The target was DNA-directed RNA polymerase from Thermoproteota, possibly a single domain of it.

Target sequence: MPNMKQYTERDYIDEKLLMAVDKAAEILAEHISEWSDTIDAYWLLRRHEDEVGIPVTYDIVEQAVEKVRKTLESTDHSVSQVKV

Starting antibody Fv, with heavy (HC) and light (LC) chains each numbered sequentially: VH: QVQLLESGGKLVKPGGSLRLSCAASGFTFSRYHMIWIRQAPGKGLEWISYISSNGRIIIYADSLMGRFTISRDNAKNSLYLQMNSLRTEDTAVYYCARADFEMNPNGFIFLYLEHWGQGTLVTVSS VL: DIVMTQSPLSLPVTPGEPASISCRSSQSYPEYDGRASAEWYLQKPGQSPQLLIYLTSNRASGVPDRFSGSGSGTDFTLKISRVEAEDAGVYYCMQSFKSTITFGGGTKVEIK

Predicted complex (target, then binder):
């Protein structure tokens, strides 16, 4: 960012949210066999809230689940496309 | 309609074991988390255990000290509670309940128990 | 661990009069803005508990509008605007925050 004077409290909060979603997705991926739906993921992440770094809300969980799901789908899709 | 029916409650001696069952119907059992609650005669409600829809997340109330095991068989639409080393203070009506979840306006999830079985009585006595 | 403390323990009520039941959690949730919630159940004599209120103030299906819930922070209240004979029983509050479930000790409502 060439102009840092516009960095605000909202920008700081957005950065913490992004870091929390990434950490949550890592935790969900590490425990991929333990959860099957978003409620499972919510309960799992609530037990790891210290690692997530901010209070775990459903929105964080939904974004983390979607991130893991997209990674799995992209891997399957990429393999299918390579197979020709 | 949602139906839950506990069975297996009976008189057992201290130190004994007993397995309770909860038969579910009227909903897709494998999509729902399940809960055991008990109530000693003349006493309040006490949560015992929670099991996730796929059976892989299990939480026990601290007071049970590893004597009880919750499990489920999704192919049979059944929830179980294995109780070992039974004590007189385990005398209670045991309920199964279906966990439902709702999000509050601030994004936190809370569970509520709209569907309960009728309960099964376990009596632990010499 | 969160303790839910109900008061009163016993509440005799004349039919047609209001009733109010309090439930207080032992733990505030200062790190989670707007995170207070409680559920309310009625257990009529000889019956399983039935859900009355979820998420502090939402009435469950089929629950009459004479029942209302409110609260914030650690303090929750169930009100019955005009008690009827069928409202007799034991009322329990519940919380499920932090992945554990705790019930209050119960309030026995008796119709005089």
């Amino acid at each position: 960012m060439p102009n840092m004077k516009q960095y605000t409290e909202r920008d700081y909060i957005d950065e913490k949210l992004l870091m929390a979603v990434d950490k949550a997705a890592e935790i969900l991926a590490e425990h991929i066999s333990e959860w099957s739906d978003t409620i499972d993921a919510y309960w799992l992440l609530r037990r790891h809230e210290d690692e997530v770094g901010i209070p775990v809300t459903y929105d964080i969980v939904e974004q983390a689940v979607e991130k893991v799901r997209k990674t799995l789908e992209s891997t399957d899709h990429s393999v299918s496309q390579v197979k020709v | 309609q949602v139906q839950l029916l506990e069975s297996g409650g009976k008189l057992v001696k201290p130190g004994g074991s007993l397995r309770l069952s909860c038969a579910a119907s009227g909903f897709t059992f494998s999509r729902y988390h399940m809960i055991w609650i008990r109530q000693a005669p003349g006493k309040g409600l006490e949560w015992i255990s929670y099991i996730s829809s796929n059976g892989r997340i299990i939480i026990y109330a601290d007071s049970l000290m590893g004597r009880f095991t919750i499990s489920r068989d999704n192919a049979k639409n059944s929830l179980y509670l294995q109780m070992n080393s039974l004590r007189t203070e385990d005398t209670a009506v045991y309920y199964c309940a279906r966990a439902d979840f709702e999000m509050n306006p601030n994004g936190f999830i809370f569970l509520y128990l709209e569907h309960w079985g009728q309960g099964t009585l376990v009596t632990v006595s010499s | 661990d969160i303790v839910m403390t109900q008061s009163p323990l016993s509440l005799p009520v004349t039919p047609g009069e209001p009733a109010s039941i309090s439930c207080r959690s032992s733990q505030s949730y200062p790190e989670y803005d707007g995170r207070a919630s409680a559920e309310w159940y009625l257990q009529k004599p000889g019956q399983s508990p039935q859900l009355l209120i979820y998420l502090t103030s939402n009435r469950a299906s089929g629950v009459p509008d004479r029942f209302s819930g409110s609260g914030s922070g650690t303090d929750f209240t169930l009100k019955i605007s005009r008690v009827e004979a069928e409202d007799a029983g034991v009322y329990y509050c519940m919380q499920s925050f932090k992945s554990t479930i705790t019930f209050g000790g119960g309030t026995k409502v008796e119709i005089k």

Every structure and binding outcome described here was predicted by computation rather than measured.

## Trial 1: LC R35Y

The LC R35Y variant was expected to bind far more strongly than the starting design. In CDR-L1, Arg35 had made no lasting contact with the target. Tyrosine hydrogen-bonded to target Glu49 and lay against Glu49 and Pro55, while HC Phe108 gained a contact with target Val56. A ring with a polar tip probably suited this pairing of a proline and a carboxylate. The variant became the working design.

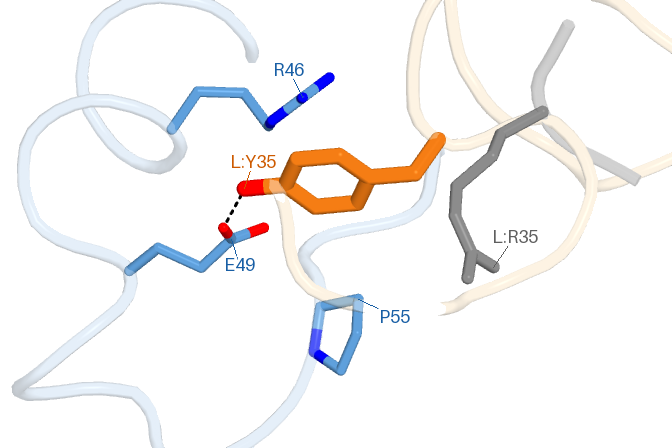
LC R35Y with target Arg46, Glu49 and Pro55, showing the old side chain in gray, the new in orange and target residues in blue. These views use one predicted model apiece and draw its polar contacts as dashes; the text follows the consensus of the predictions, so the two can differ.

## Trial 2: HC N106Y

The HC N106Y variant engaged the target about as strongly as the working design in the prediction. Both side chains at this CDR-H3 position only grazed target Thr57, so the ring apparently found little to cover. New contacts elsewhere, of HC Phe108 with target Arg46 and LC Tyr29 with target Pro55, brought no evident benefit. Asn106 stayed.

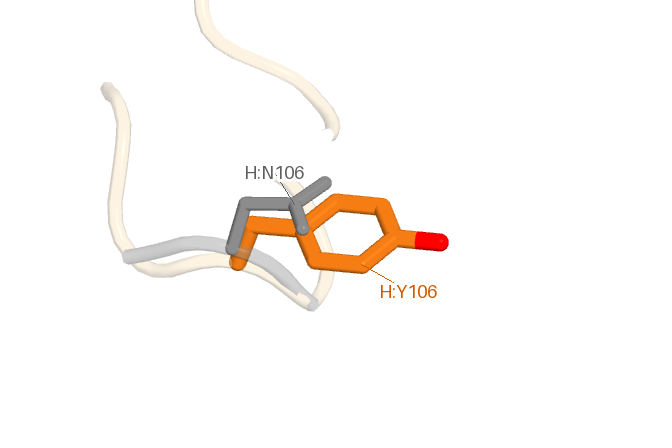
HC N106Y, with no target residue close enough to be drawn.

## Trial 3: HC H33Y

HC H33Y was predicted to give a tighter binder than the working design. His33, in CDR-H1, had only brushed target Ile39 and Asp40. Tyrosine rested against Ile39 and Trp43 and hydrogen-bonded to Asp40, and HC Ile109 also reached Trp43. The longer side chain seemed to serve both the nonpolar and the acidic parts of this helix. The mutation was carried forward.

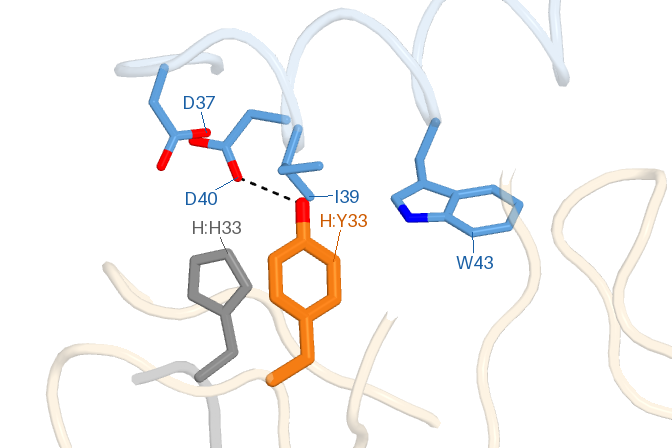
HC H33Y with target Asp37, Ile39, Asp40 and Trp43.

## Trial 4: LC K98Q

With LC K98Q in place, predicted binding fell. Lys98, in CDR-L3, had formed a salt bridge with target Glu49, whereas the neutral glutamine merely skimmed target Arg46. LC Tyr35 also lost its hold on Glu49 and Pro55, and LC Tyr32 took over at Glu49. In this setting, the lysine may have helped organize its neighbors. The mutation was dropped.

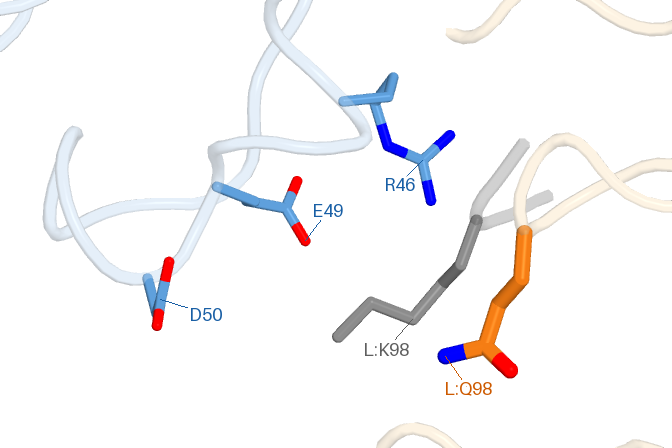
LC K98Q with target Arg46, Glu49 and Asp50.

## Trial 5: HC S52T

HC S52T appeared to have little effect on computed binding. Serine and threonine alike made only marginal contact with target Asp40 from CDR-H2. HC Tyr33 gained a hydrogen bond to the Asp40 backbone while HC Ile57 lost touch with that residue, changes that may have offset each other. Ser52 was retained.

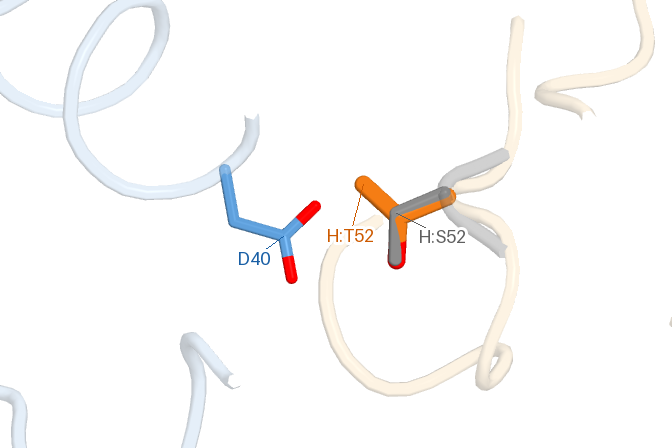
HC S52T with target Asp40.

## Trial 6: HC Y33K/R56Y, LC Y35N/S99E

Predicted binding after HC Y33K/R56Y and LC Y35N/S99E was far worse than that of the working design. HC Lys33 formed salt bridges with target Asp37 and Asp40, and LC Glu99 with target Arg47. However, Lys33 left target Trp43, HC Tyr56 lacked the arginine's hydrogen bond to the target Ser33 backbone, and LC Asn35 made no steady contact. The new charge pairs apparently could not repay these losses, though no single mutation could be blamed. None was kept.

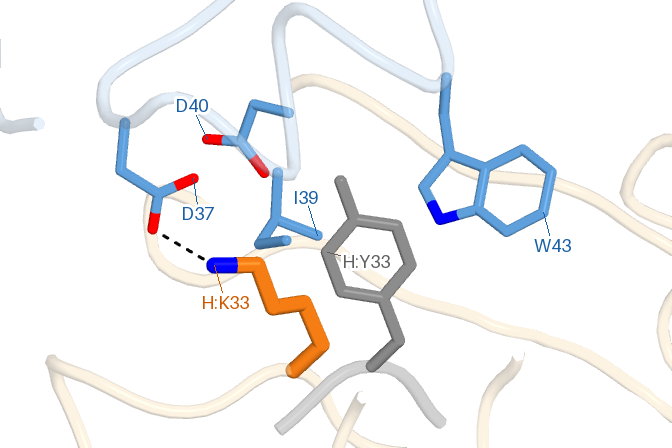
HC Y33K with target Asp37, Ile39, Asp40 and Trp43.

## Trial 7: HC N54D

For the HC N54D variant, binding was expected to be on par with the working design's. Asn54, in CDR-H2, had lightly touched target Glu34, Ser36 and Asp40. Aspartate hydrogen-bonded to Ser36 but brought a negative charge near Asp40, and the two effects plausibly cancelled. The working design was unchanged.

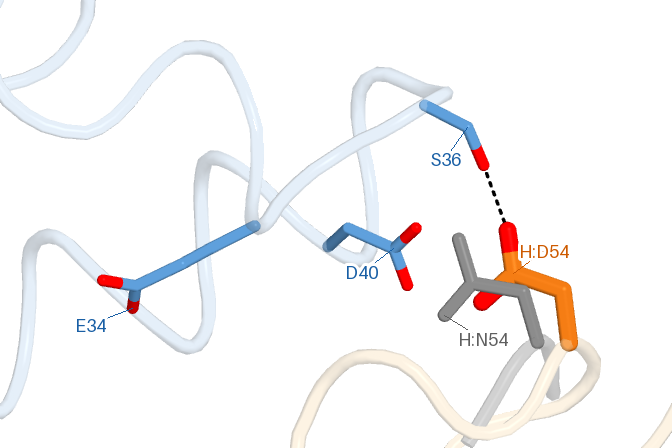
HC N54D with target Glu34, Ser36 and Asp40.

## Trial 8: HC Y33W/N54D/F101L, LC Y35R

The variant with HC Y33W/N54D/F101L and LC Y35R engaged the target far less strongly in the model. HC Trp33 still covered target Ile39 and Trp43 but lost the hydrogen bond to Asp40, and HC Leu101 no longer reached Ile39. LC Arg35 paired with target Glu49, but gave up Pro55 and sat near the like-charged Arg46. Since N54D alone had been neutral and position 35 had strongly favored tyrosine, the reversion was a likely contributor. The set was discarded.

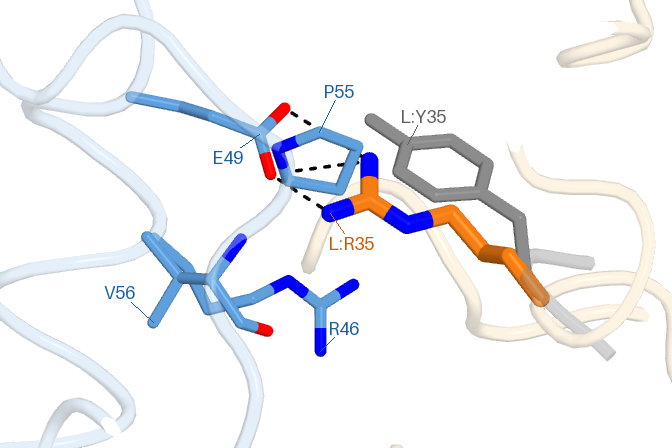
LC Y35R with target Arg46, Glu49, Pro55 and Val56.

## Trial 9: HC F108Y, LC Y32I/Y35E/S96F

HC F108Y with LC Y32I/Y35E/S96F was predicted to give a much looser binder. HC Phe108, LC Tyr32 and LC Tyr35 had all leaned on target Pro55, and none of their replacements did. HC Tyr108 lay against target Arg46 and Thr57, LC Glu35 paired with Arg46 but approached the like-charged Glu49, and LC Phe96 met target Trp43. Uncovering the proline offered one explanation, although the effects could not be separated. The working design stood.

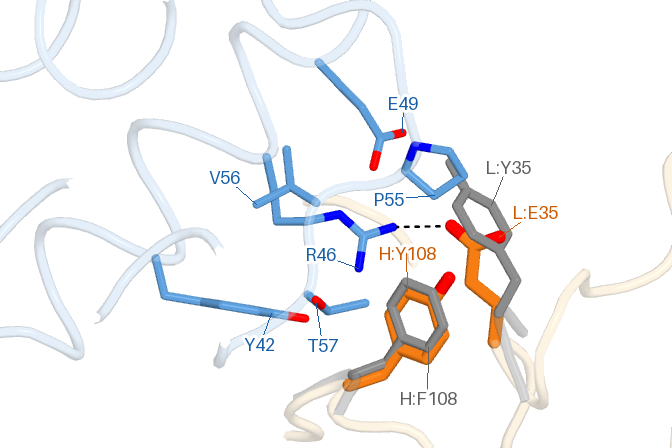
HC F108Y and LC Y35E with target Tyr42, Arg46, Glu49, Pro55, Val56 and Thr57.

## Trial 10: HC F108L

With HC F108L in place, computed binding fell sharply. From CDR-H3, phenylalanine had spanned the target loop at Pro55, Val56 and Thr57, but leucine reached only Thr57. LC Tyr35 also came away from Glu49 and Pro55, although LC Glu31 now touched the proline. Hydrophobicity alone seemed insufficient, and the broad ring may have supported Tyr35 as well. Phe108 stayed.

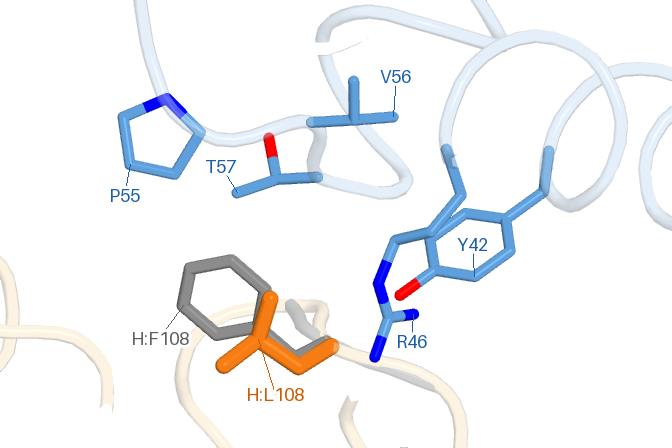
HC F108L with target Tyr42, Arg46, Pro55, Val56 and Thr57.

## Trial 11: HC I57P/G107E, LC Y35R/F97L

HC I57P/G107E with LC Y35R/F97L appeared to impair modelled binding severely. HC Pro57 lost contact with target Glu34, and LC Arg35 found no stable partner. HC Glu107 kept its main-chain bond to target Tyr58 and added a bond to the Asp59 backbone, but placed like charges together there. LC Leu97 preserved a backbone hydrogen bond to target Arg46. Losing Tyr35 could have explained much of the decline, leaving the other mutations hard to judge. All were rejected.

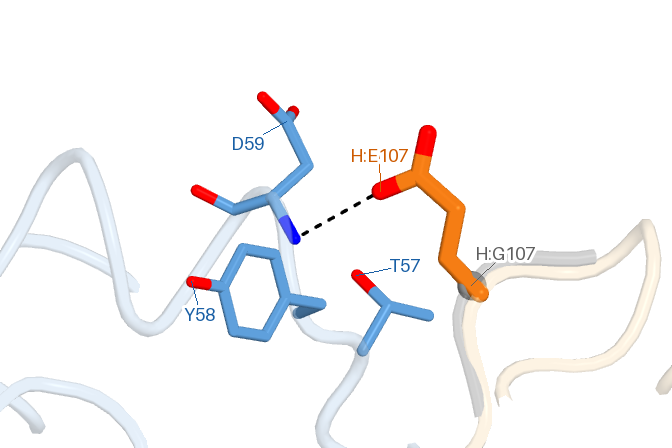
HC G107E with target Thr57, Tyr58 and Asp59.

## Trial 12: LC Y35V

Predicted binding after LC Y35V was worse than that of the working design. Valine, short and without a side-chain hydrogen-bond donor, kept none of the tyrosine's contacts with target Glu49 and Pro55. A new bond from HC Asn54 to the target Glu34 backbone apparently did not compensate. Tyr35 was kept.

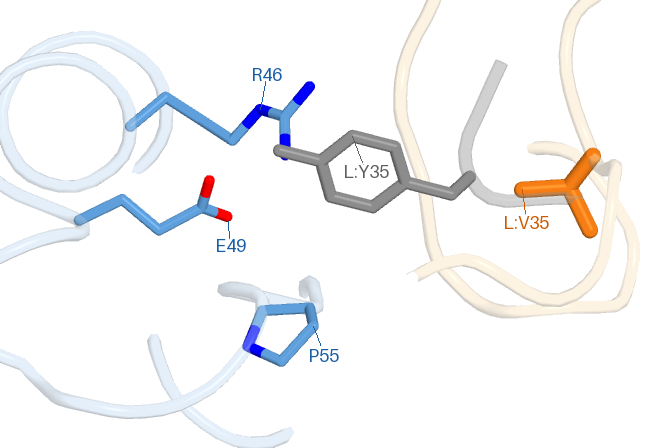
LC Y35V with target Arg46, Glu49 and Pro55.

## Trial 13: LC Y35H

The LC Y35H variant was expected to bind more weakly than the working design. Although aromatic and able to donate a hydrogen bond, histidine held neither target Glu49 nor Pro55, and LC Lys98 now lay near the like-charged target Arg46. The site seemed to need tyrosine's particular combination of reach, ring and hydroxyl. The mutation was not adopted.

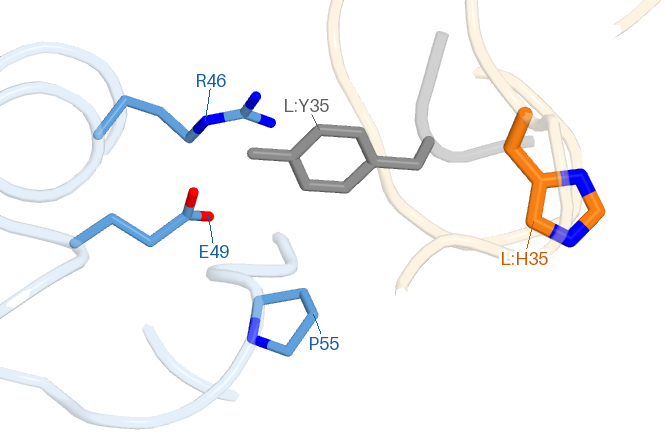
LC Y35H with target Arg46, Glu49 and Pro55.

## Trial 14: LC S96Y

The LC S96Y variant engaged the target far less strongly in the prediction. Ser96, in CDR-L3, had hardly reached target Trp43. Tyrosine pressed against Trp43 and Arg46, but the binder shifted on the target. The ring may have been too bulky for the original arrangement, despite its added contacts. Ser96 remained.

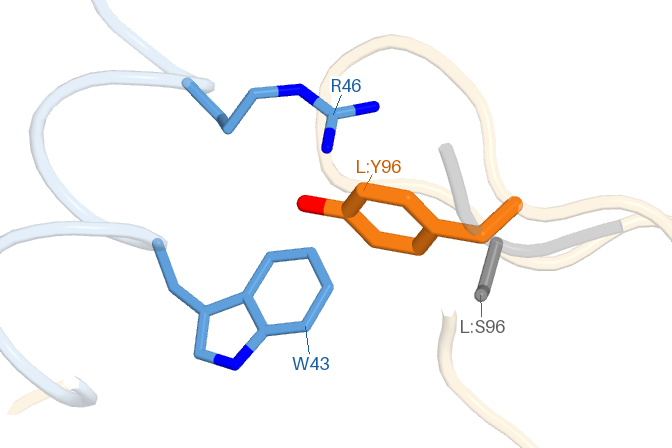
LC S96Y with target Trp43 and Arg46.

## Trial 15: HC Y33T/F108M, LC Y32F/K98I

HC Y33T/F108M with LC Y32F/K98I was predicted to give a far looser binder. The complex could not be modelled reliably, so no new contacts could explain the result. The replaced residues had held target Ile39, Asp40, Trp43, Glu49 and the Pro55 loop, and disturbing them together was perhaps too much. The variant was set aside.

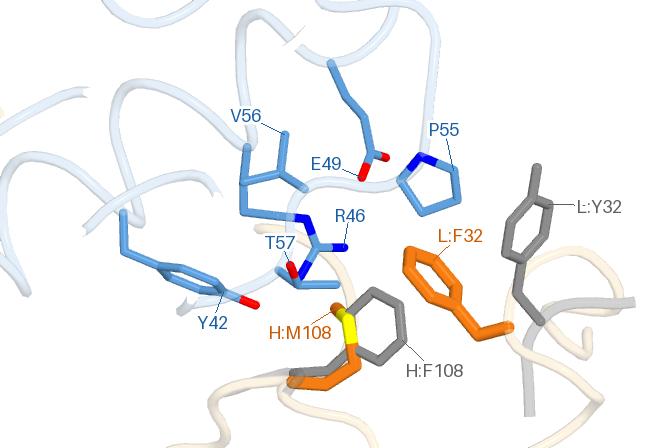
HC F108M and LC Y32F with target Tyr42, Arg46, Glu49, Pro55, Val56 and Thr57.

## Trial 16: HC I57L, LC A36S/S96E/K98Q

With HC I57L and LC A36S/S96E/K98Q in place, predicted binding rose. In CDR-H2, Leu57 kept the isoleucine's contacts with target Glu34 and Asp40, extended to Trp43 and Leu44, and formed a main-chain hydrogen bond with Glu34, while HC Arg56 lost its bond to target Ser33. LC Glu96 lay against Trp43 and formed a salt bridge with target Arg46. LC Gln98 traded the lysine's salt bridge for hydrogen bonds to target Glu49 and Asp50, this time with LC Tyr35 still engaged. LC Ser36, like the alanine before it, made no steady contact.

K98Q alone had been unfavorable, so its effect may have depended on its neighbors, but no mutation could be credited individually. The whole set entered the working design.

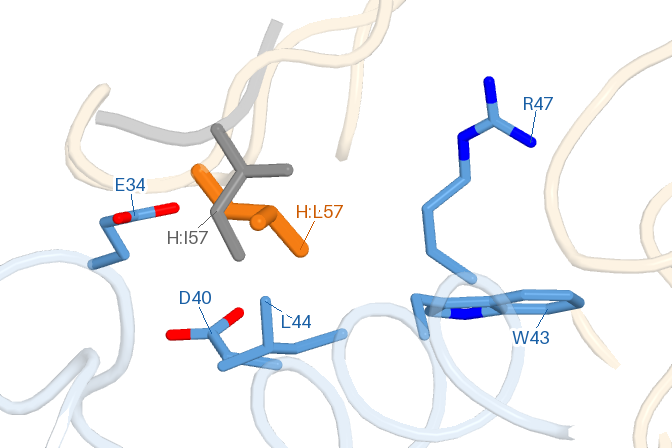
HC I57L with target Glu34, Asp40, Trp43, Leu44 and Arg47.

## The final design

The best design overall carried HC H33Y/I57L and LC R35Y/A36S/S96E/K98Q. It was predicted to bind far better than the starting design, with a confidently modelled interface.

Final sequence: VH: QVQLLESGGKLVKPGGSLRLSCAASGFTFSRYYMIWIRQAPGKGLEWISYISSNGRLIIYADSLMGRFTISRDNAKNSLYLQMNSLRTEDTAVYYCARADFEMNPNGFIFLYLEHWGQGTLVTVSS VL: DIVMTQSPLSLPVTPGEPASISCRSSQSYPEYDGYSSAEWYLQKPGQSPQLLIYLTSNRASGVPDRFSGSGSGTDFTLKISRVEAEDAGVYYCMQEFQSTITFGGGTKVEIK

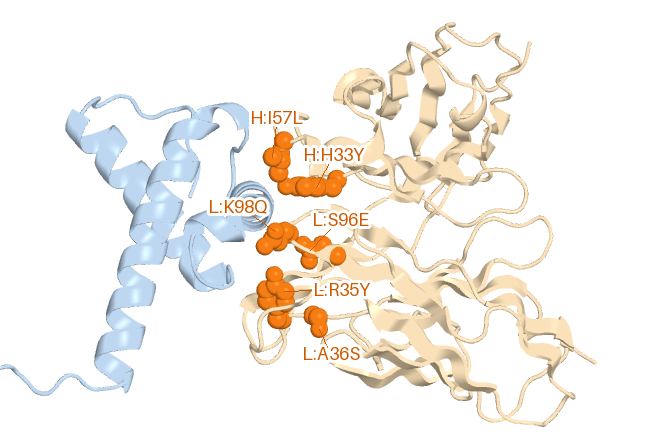
The final complex, with the target in pale blue, the binder in pale orange and side chains that differ from the start as orange spheres.

## What the target wanted

The predictions favored aromatic side chains at three positions: tyrosine at LC 35 for target Glu49 and Pro55, tyrosine at HC 33 for target Ile39, Asp40 and Trp43, and phenylalanine at HC 108 across the Pro55–Thr57 loop. HC Phe101, Ile109 and Leu111 added nonpolar cover around Trp43, and the HC Gly107 backbone bonded to target Tyr58. Leucine at HC 57, glutamate at LC 96 and glutamine at LC 98 were favored as a group, together with LC Ser36.

The predictions disfavored replacing Tyr35, leucine at HC 108, tyrosine at LC 96 and K98Q on its own. Variants that gained salt bridges while losing the key aromatic contacts also fared poorly. The substitutions tried at the marginal positions HC 52, 54 and 106 offered no predicted gain.